# Editing a minibinder against an Acidovorax DUF1311 protein

The target is a DUF1311 domain-containing protein from an unclassified Acidovorax.

Target sequence: MSVVDSWRIWMAILLVLAGGGAVAATRCDKIERVDALNECLGDEFGMADKALNSAYAELRRKLTPERQEVLKKAETSWIALRDNDCDFEASAAAGGTAYQSLYLSCQIHTTKRRIRLLQDWRKRSL

Starting binder sequence: QDFLEELLGKSFEKLYERYGKEMKAFAKKNPGSPEYLPEAASMVRNFIKQIKRYMEYAELLSQ

The two are predicted to dock like this:
Amino acid sequence: MSVVDSWRIWMAILLVLAGGGAVAATRCDKIERVDALNECLGDEFGMADKALNSAYAELRRKLTPERQEVLKKAETSWIALRDNDCDFEASAAAGGTAYQSLYLSCQIHTTKRRIRLLQDWRKRSL
Amino acid sequence: QDFLEELLGKSFEKLYERYGKEMKAFAKKNPGSPEYLPEAASMVRNFIKQIKRYMEYAELLSQ
Repeated sequence: MSVVDSWRIWMAILLVLAGGGAVAATRCDKIERVDALNECLGDEFGMADKALNSAYAELRRKLTPERQEVLKKAETSWIALRDNDCDFEASAAAGGTAYQSLYLSCQIHTTKRRIRLLQDWRKRSL
Repeated sequence: QDFLEELLGKSFEKLYERYGKEMKAFAKKNPGSPEYLPEAASMVRNFIKQIKRYMEYAELLSQ
């Protein structure tokens, strides 16, 4: 399946899950081969991470310089927390084939929650 | 300022430690030439993606 086909599948999944739960499946859920699964999840995290950085930048532009510094510290600390928490969650499978998929899945879900928080802050016209 | 750079630097170190630990465990389970297995290539590519994300964070948060 090509990268272009993956984007179309992504859009279809998002539309189906628009009214569903926030812990919704990724497009990677049906992949059984560990290397293909981890590659797919790595790409999913990459997309979520780009959206995170965009949400951060959009919020930052609405803030005073003093509040930009407060946000920068919060975001820097949050990045460290996310990755440490996800390491803890995945550590149950340390050294096993499931470690990377658990780590990446945790990063994806946690990052999507952070995006919503940043967007909510932006809407409140801080 | 120095606090934020130090925190990101520690995050880079933890990323490197996690990757090294997982590659070592993978090699232990796959004796012989594990570097030629598709899983090894996938692990390396994902490690590079994670480094790239942290470099982007450093650039974004330095503005």

All structures here are computed, and the effects on binding are estimates drawn from them that no experiment has tested.

## The target-facing side of the second helix

Does isoleucine in place of the binder's Leu61 make the association with the target less stable? Yes, it is predicted to become far less stable. Leu61, near the end of the second helix, rests against target Tyr56, Lys72, Glu75 and Thr76, and its backbone hydrogen-bonds to Lys72. Isoleucine is similarly hydrophobic but branches closer to the backbone, which may fit poorly in this particular sequence. The variant has no reliable modeled placement against which to check that idea.

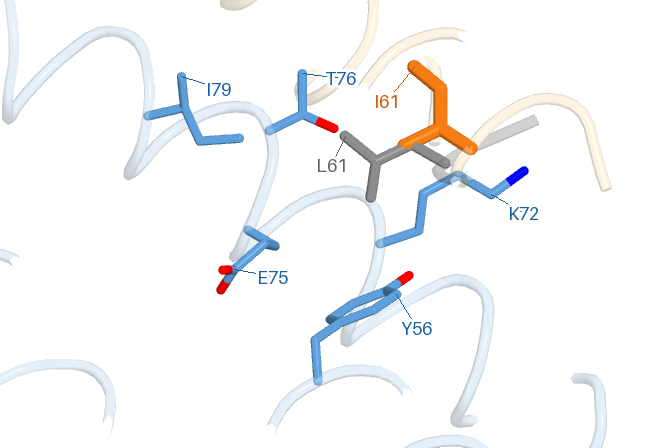
Isoleucine (orange) in place of Leu61 (gray), overlaid on the parent pose, with target Tyr56, Lys72 and Thr76 in blue. Dashes in these pictures mark polar contacts in a single prediction; only those that persist from model to model count as bonds in the text.

Would tyrosine in place of Gln50 hurt how this binder sticks to the target? Yes, it is predicted to hurt badly. Gln50, midway along the second helix, lies against target Phe45 and hydrogen-bonds to target Gln107. A large, rigid ring may be unable to reproduce the slender amide's bond, though the variant's own contacts are uncertain.

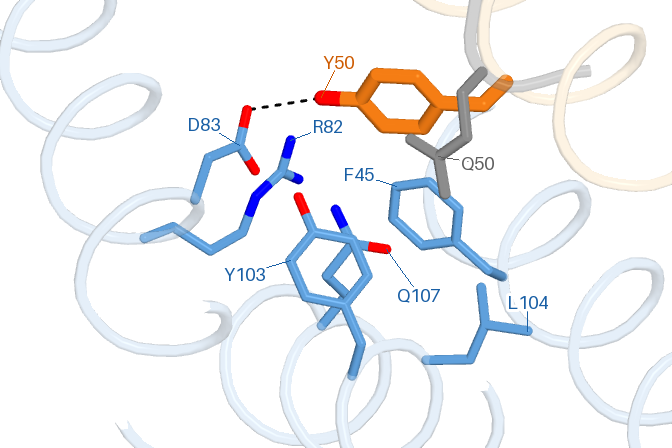
Tyrosine in place of Gln50, with target Phe45, Tyr103 and Gln107.

Is binding enhanced by a variant with glutamine in place of Pro38, tyrosine in place of Ser42 and glycine in place of Leu61? No, predicted binding is greatly diminished. Binder Pro38 and Ser42 both sit against target Asp35, where larger side chains may crowd, while glycine removes the hydrophobic side chain at position 61. No dependable complex emerges, and the edits cannot be judged separately.

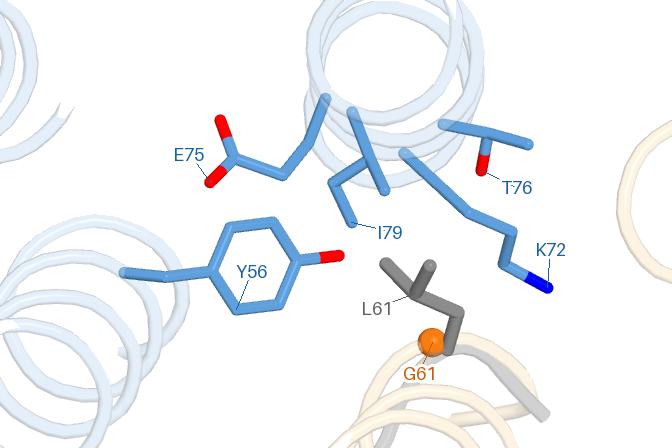
Glycine in place of Leu61, overlaid on the parent pose beside target Tyr56, Lys72 and Thr76.

## The first helix near target Tyr99

Do proline in place of the binder's Glu22 and phenylalanine in place of its Gln50 make the association less stable? Yes, modeled stability falls. Glu22 leans on target Tyr99 from within the first helix, which proline could distort. Phenylalanine cannot make the hydrogen bond that Gln50 offers target Gln107. Either edit could be responsible, and the variant's position on the target is unresolved.

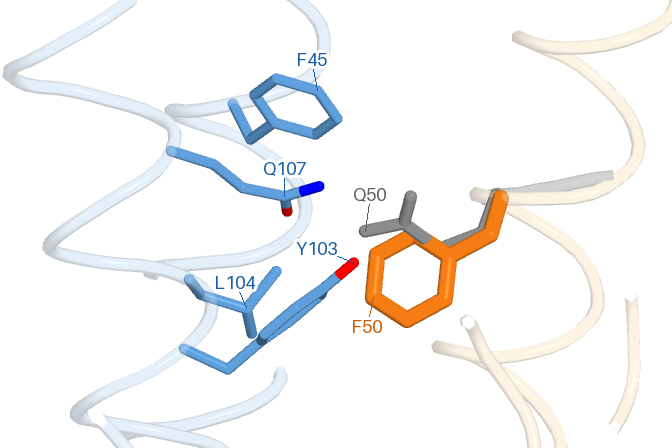
Phenylalanine in place of Gln50, overlaid on the parent pose beside target Phe45 and Gln107.

Would glutamine in place of Glu22 hurt how the binder sticks? No, it is actually predicted to help. Gln22 keeps the contact with target Tyr99 and adds a hydrogen bond to the backbone of target Gly95. Glutamine has glutamate's reach but is neutral and can donate hydrogen bonds, which probably suits this loop. Elsewhere, binder Asn46 gains a hydrogen bond to target Gln100, and binder Tyr54 settles against target Ile79. This variant becomes the parent sequence, on which further edits are made.

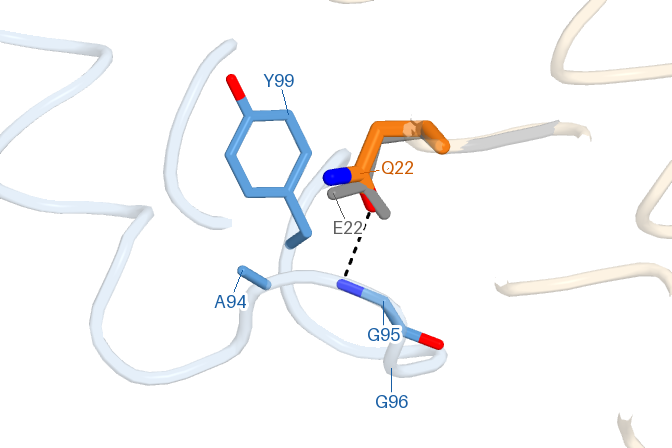
Glutamine in place of Glu22, with target Gly95 and Tyr99.

## Along the second helix, from target Asp35 to Tyr56

Is binding enhanced by isoleucine in place of Leu61 now that the binder carries Gln22? No, it is again predicted to be sharply diminished. Leucine still lies against target Tyr56, Lys72, Glu75 and Thr76 in the parent sequence, whereas the variant cannot be placed with confidence. The added bond at the distant target loop apparently does not compensate.

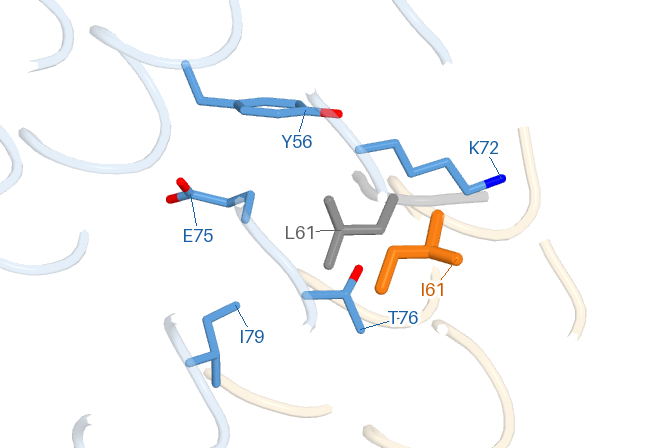
Isoleucine in place of Leu61, overlaid on the parent pose beside target Tyr56, Lys72 and Glu75.

Does glutamine in place of the binder's Ser42 make the association less stable? Yes, the computed association is much less stable. Ser42 sits against target Asp35, early in the second helix. Both side chains are polar, so glutamine's extra length is a plausible cause, although there is no trustworthy structure to show a clash.

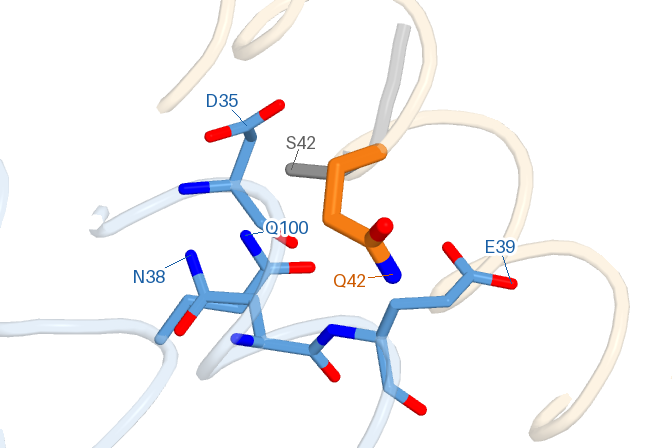
Glutamine in place of Ser42, overlaid on the parent pose beside target Asp35, Asn38 and Gln100.

Would glutamine in place of Ser42, threonine in place of Tyr57 and isoleucine in place of Leu61 hurt the binder's hold? Yes, they are predicted to hurt severely. Binder Tyr57 hydrogen-bonds to target Asp49 and Arg82 and lies against target Asn53 and Ile79, a span threonine probably cannot cover. The other two edits each fare very poorly alone in this parent sequence, however, so the cost of threonine is unknown.

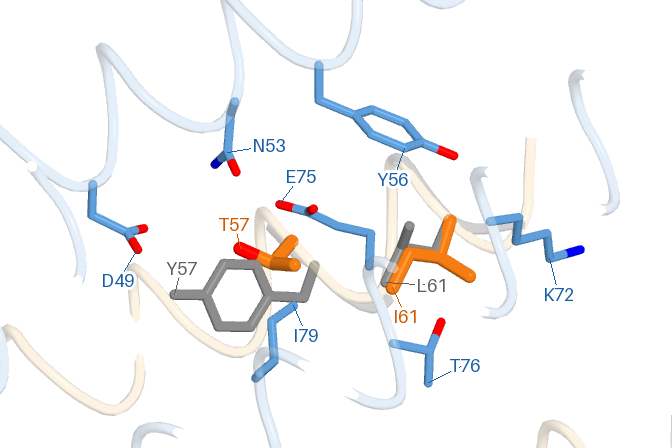
Threonine in place of Tyr57 and isoleucine in place of Leu61, overlaid on the parent pose beside target Asp49, Tyr56 and Ile79.

Is binding enhanced by the variant with arginine in place of Gln50 and histidine in place of Leu60? No, it is expected to be much diminished. Arginine puts a long, charged side chain where a neutral amide meets target Phe45 and Gln107. Histidine puts a polar ring where leucine rests on target Asn53 and Tyr56. Either could spoil the fit, but the modeled complex is too uncertain to say which.

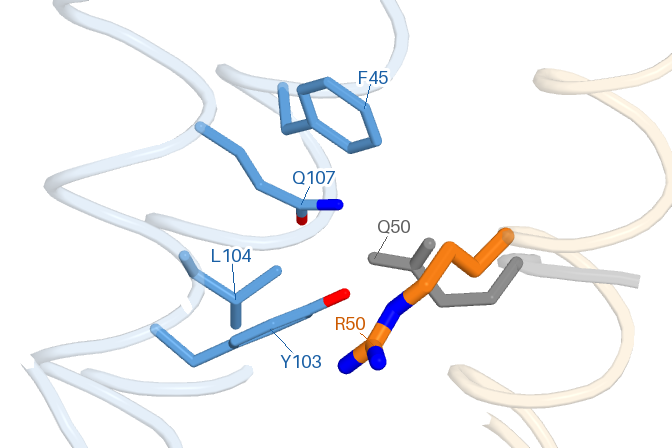
Arginine in place of Gln50, overlaid on the parent pose beside target Phe45, Leu104 and Gln107.

Is the association less stable when the binder has aspartate in place of Glu35, glutamine in place of Ser42 and threonine in place of Tyr57? Yes, predicted stability drops steeply, with no clear binding arrangement. Binder Glu35 has no persistent target contact to lose. Gln42 could account for the drop by itself, and removing Tyr57's bonds to target Asp49 and Arg82 may add to it.

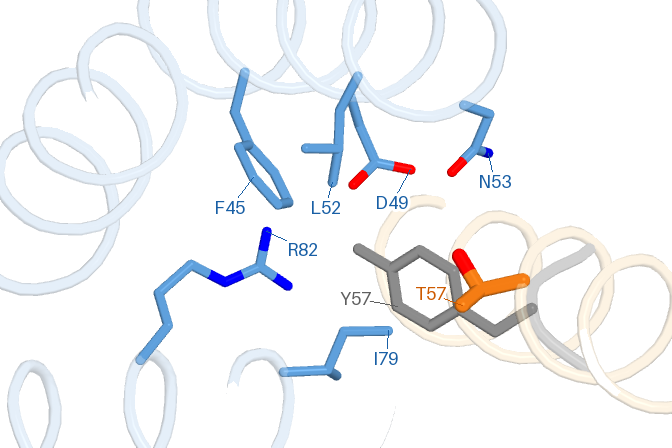
Threonine in place of Tyr57, overlaid on the parent pose beside target Asp49, Ile79 and Arg82.

## The binder's termini

Would glycine in place of Leu4, glutamine in place of Leu7 and glutamate in place of Gln63 hurt how the binder sticks? No, together they are expected to help. Leu4 lies against target Lys72, Lys73 and Thr76, whereas Gly4 only grazes Thr76. Leu7 covers target Thr76, Ser77 and Ala80, of which Gln7 keeps Thr76. Binder position 63 trades a backbone hydrogen bond to target Arg60 for a faint contact.

These losses do not explain the gain. A possible contributor is binder Asp2, which now forms a salt bridge with target Lys72, though it also nears the like-charged target Glu69. No single edit can take the credit, and all three enter the parent sequence.

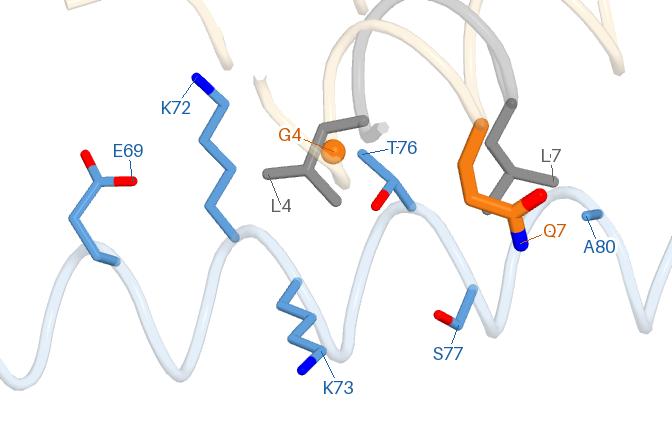
Glutamine in place of Leu7 and glycine in place of Leu4, with target Lys72, Lys73, Thr76 and Ala80.

## The target's acidic patches and the surface around Lys72

Is binding enhanced by a variant with tryptophan in place of Gln22, leucine in place of Glu56 and glutamate in place of Leu61? No, modeled binding is far weaker. Leucine would remove a negative charge near target Asp49, which looks helpful in principle. But tryptophan replaces the amide that bonds to target Gly95, and glutamate brings charge to where Leu61 meets target Tyr56, Lys72 and Thr76. Those costs may outweigh any relief, though the new contacts cannot be established.

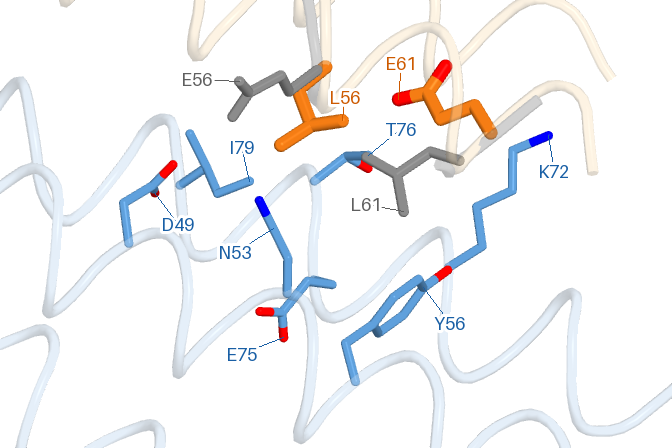
Glutamate in place of Leu61 and leucine in place of Glu56, with target Asp49, Tyr56 and Lys72.

Do tyrosine in place of Phe26, threonine in place of Arg45 and histidine in place of Tyr54 destabilize the binder's association with the target? Yes, by a wide predicted margin. Threonine cannot keep Arg45's salt bridge with target Glu39. Histidine may fall short of target Asp83 and Ile79, which Tyr54 reaches by hydrogen bonding and packing, respectively. Phe26 only brushes target Gly95 and Thr97. The lost polar links seem the likelier cause, but the variant has no settled placement.

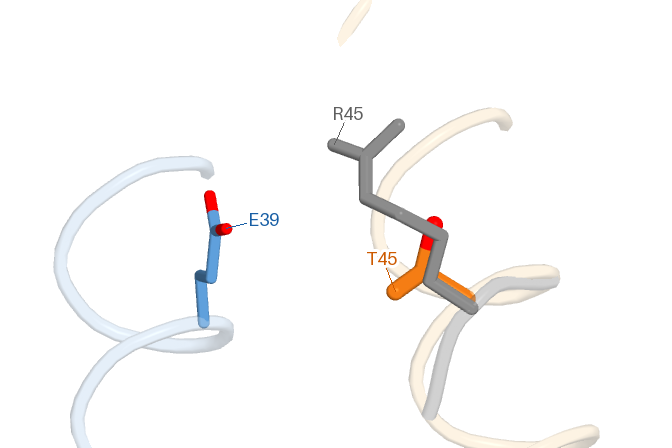
Threonine in place of Arg45, with target Glu39.

Would aspartate in place of Glu35 and isoleucine in place of Leu61 hurt how this binder sticks? No, the pair is predicted to help, and both join the parent sequence. Binder position 35 makes no lasting target contact before or after. Ile61 stays against target Lys72 and Thr76 but gives up leucine's contact with target Tyr56 and the backbone bond to Lys72. Binder Phe26 closes onto target Gly95, while binder Arg18 and Ser42 lose their packing against target Tyr103 and Glu39, respectively.

The contacts offer no clear reason for the gain. Since isoleucine fares so poorly in earlier variants, its effect seems to depend on the surrounding sequence. The accompanying aspartate may matter, as may the removal of binder Leu4, which shares target Lys72 and Thr76 with position 61 in the starting design.

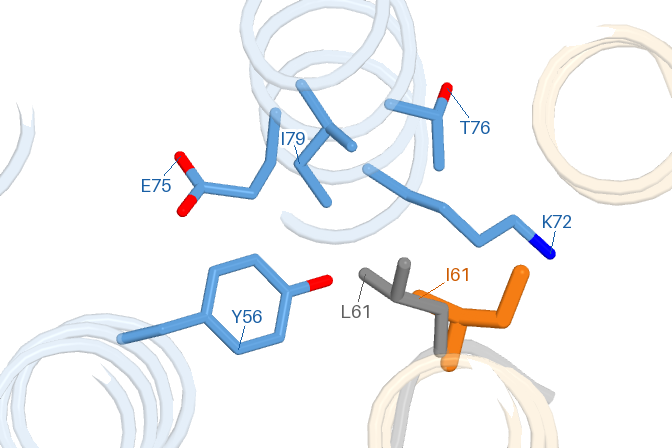
Isoleucine in place of Leu61, with target Tyr56, Lys72 and Thr76.

## The first helix, from target Ala80 to the Gly95 loop

Is binding enhanced by the variant with threonine in place of Ser11, lysine in place of Tyr16 and glutamine in place of Ser42? No, it is computed to be greatly diminished. Binder Ser11 only skims target Ala80, and Tyr16 has no consistent target partner. Ser42 now hydrogen-bonds to target Gln100 as well as touching target Asp35. The variant's geometry is uncertain, but Gln42 is the leading suspect given its effect alone.

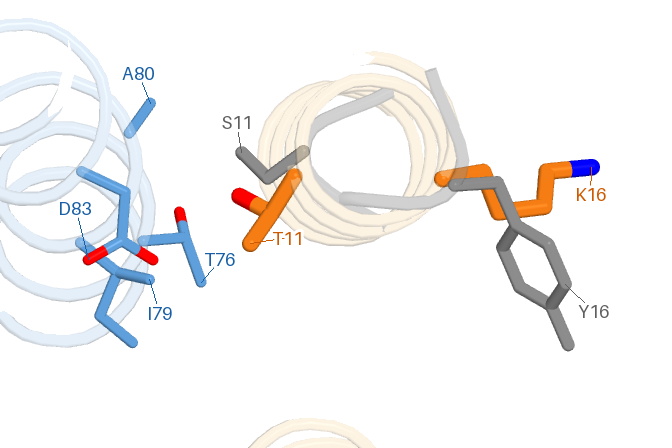
Threonine in place of Ser11 and lysine in place of Tyr16, overlaid on the parent pose beside target Ile79, Ala80 and Asp83.

Does a binder with glutamate in place of Asp2, alanine in place of Arg18 and asparagine in place of Glu39 associate less stably? Yes, far less stably in the prediction. Arg18 forms a salt bridge with target Asp87 and hydrogen-bonds to target Asn84 and the backbone of target Asp83, none of which alanine's methyl group can do. That is a likely cause, but binder Asp2 also pairs with target Lys72, and binder Glu39 touches target Val34 and Thr97. The variant does not separate these effects.

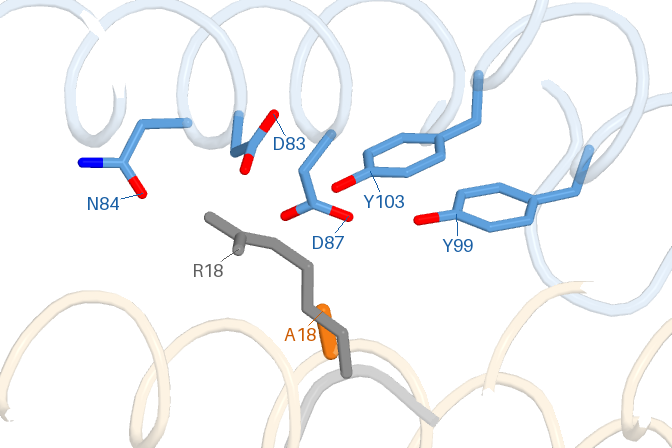
Alanine in place of Arg18, overlaid on the parent pose beside target Asp83, Asn84 and Asp87.

Would aspartate in place of Ala25, isoleucine in place of Phe26 and glutamate in place of Lys29 hurt the binder's grip? Yes, a large loss is predicted. All three original residues meet target Gly95, Ala25 only lightly, and Lys29 hydrogen-bonds to the backbone of target Ala94. Acidic side chains cannot normally donate to backbone carbonyls, so they may suit this loop poorly. Losing the aromatic ring could also matter, and no convincing complex is available to decide.

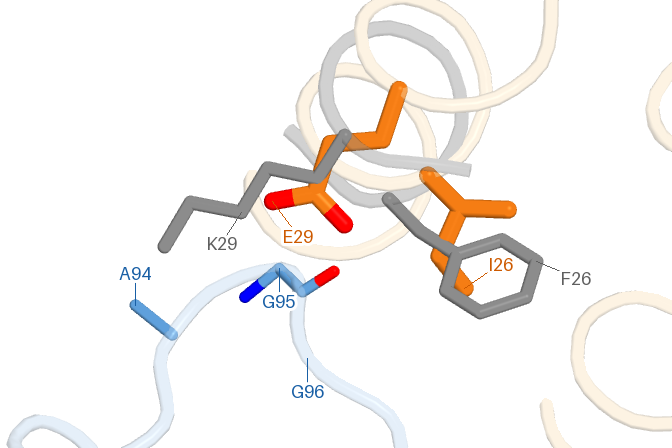
Glutamate in place of Lys29 and isoleucine in place of Phe26, overlaid on the parent pose beside target Ala94, Gly95 and Gly96.

## The second helix beside target Asp49

Is binding enhanced by asparagine in place of the binder's Arg53? No, predicted binding is essentially unaltered. Arg53 rests against target Phe45 and Asp49 without forming a salt bridge, which may explain why its charge seems dispensable. The shorter asparagine keeps only the Asp49 contact, and binder Phe26 loses its packing against target Gly95. The parent sequence keeps arginine.

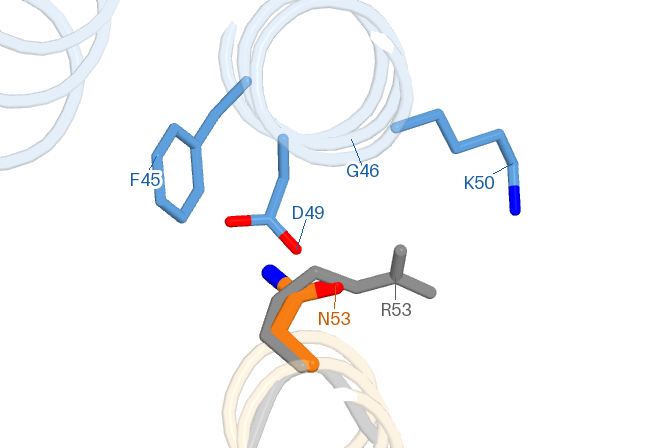
Asparagine in place of Arg53, with target Phe45 and Asp49.

## The interface as a whole

The best design carries Gly4, Gln7, Gln22, Asp35, Ile61 and Glu63. It is predicted to bind far better than the starting sequence, and its interface is modeled with confidence.

Final binder sequence: QDFGEEQLGKSFEKLYERYGKQMKAFAKKNPGSPDYLPEAASMVRNFIKQIKRYMEYAELISE

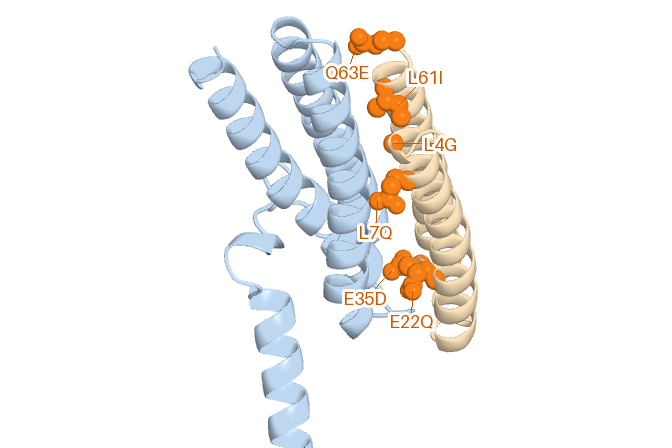
The final complex, with the target in pale blue, the binder in pale orange and the side chains that differ from the start as orange spheres.

What does this target want from a binder? The predictions favor positive side chains facing several of its acidic residues: binder Arg18 at target Asp87, binder Arg45 at target Glu39, and binder Lys49 at target Glu39 and Asp43. At the target's Ala94 and Gly95, they favor hydrogen-bond donors such as binder Gln22, Lys29 and Asn30. Of these, Gln22 has the clearest support, as the only improvement traced to a single edit.

Along the binder's second helix, they favor a small serine at 42 and glutamine at 50. Tyrosines at 54 and 57 combine packing with hydrogen bonds, though neither is tested alone. Position 61 appears to want an aliphatic side chain, with the choice of leucine or isoleucine depending on the rest of the sequence. At the termini, binder Asp2 and Glu63 form salt bridges with target Lys72 and Arg60 in the final model, and leucines at binder positions 4 and 7 are not required.

The predictions argue against larger side chains at binder position 42 and aromatic rings or arginine at 50. More tentatively, since the evidence comes from combined edits, they disfavor glycine or glutamate at 61, acidic residues facing the target's Gly95 loop, and removal of the binder's Arg18 or Arg45.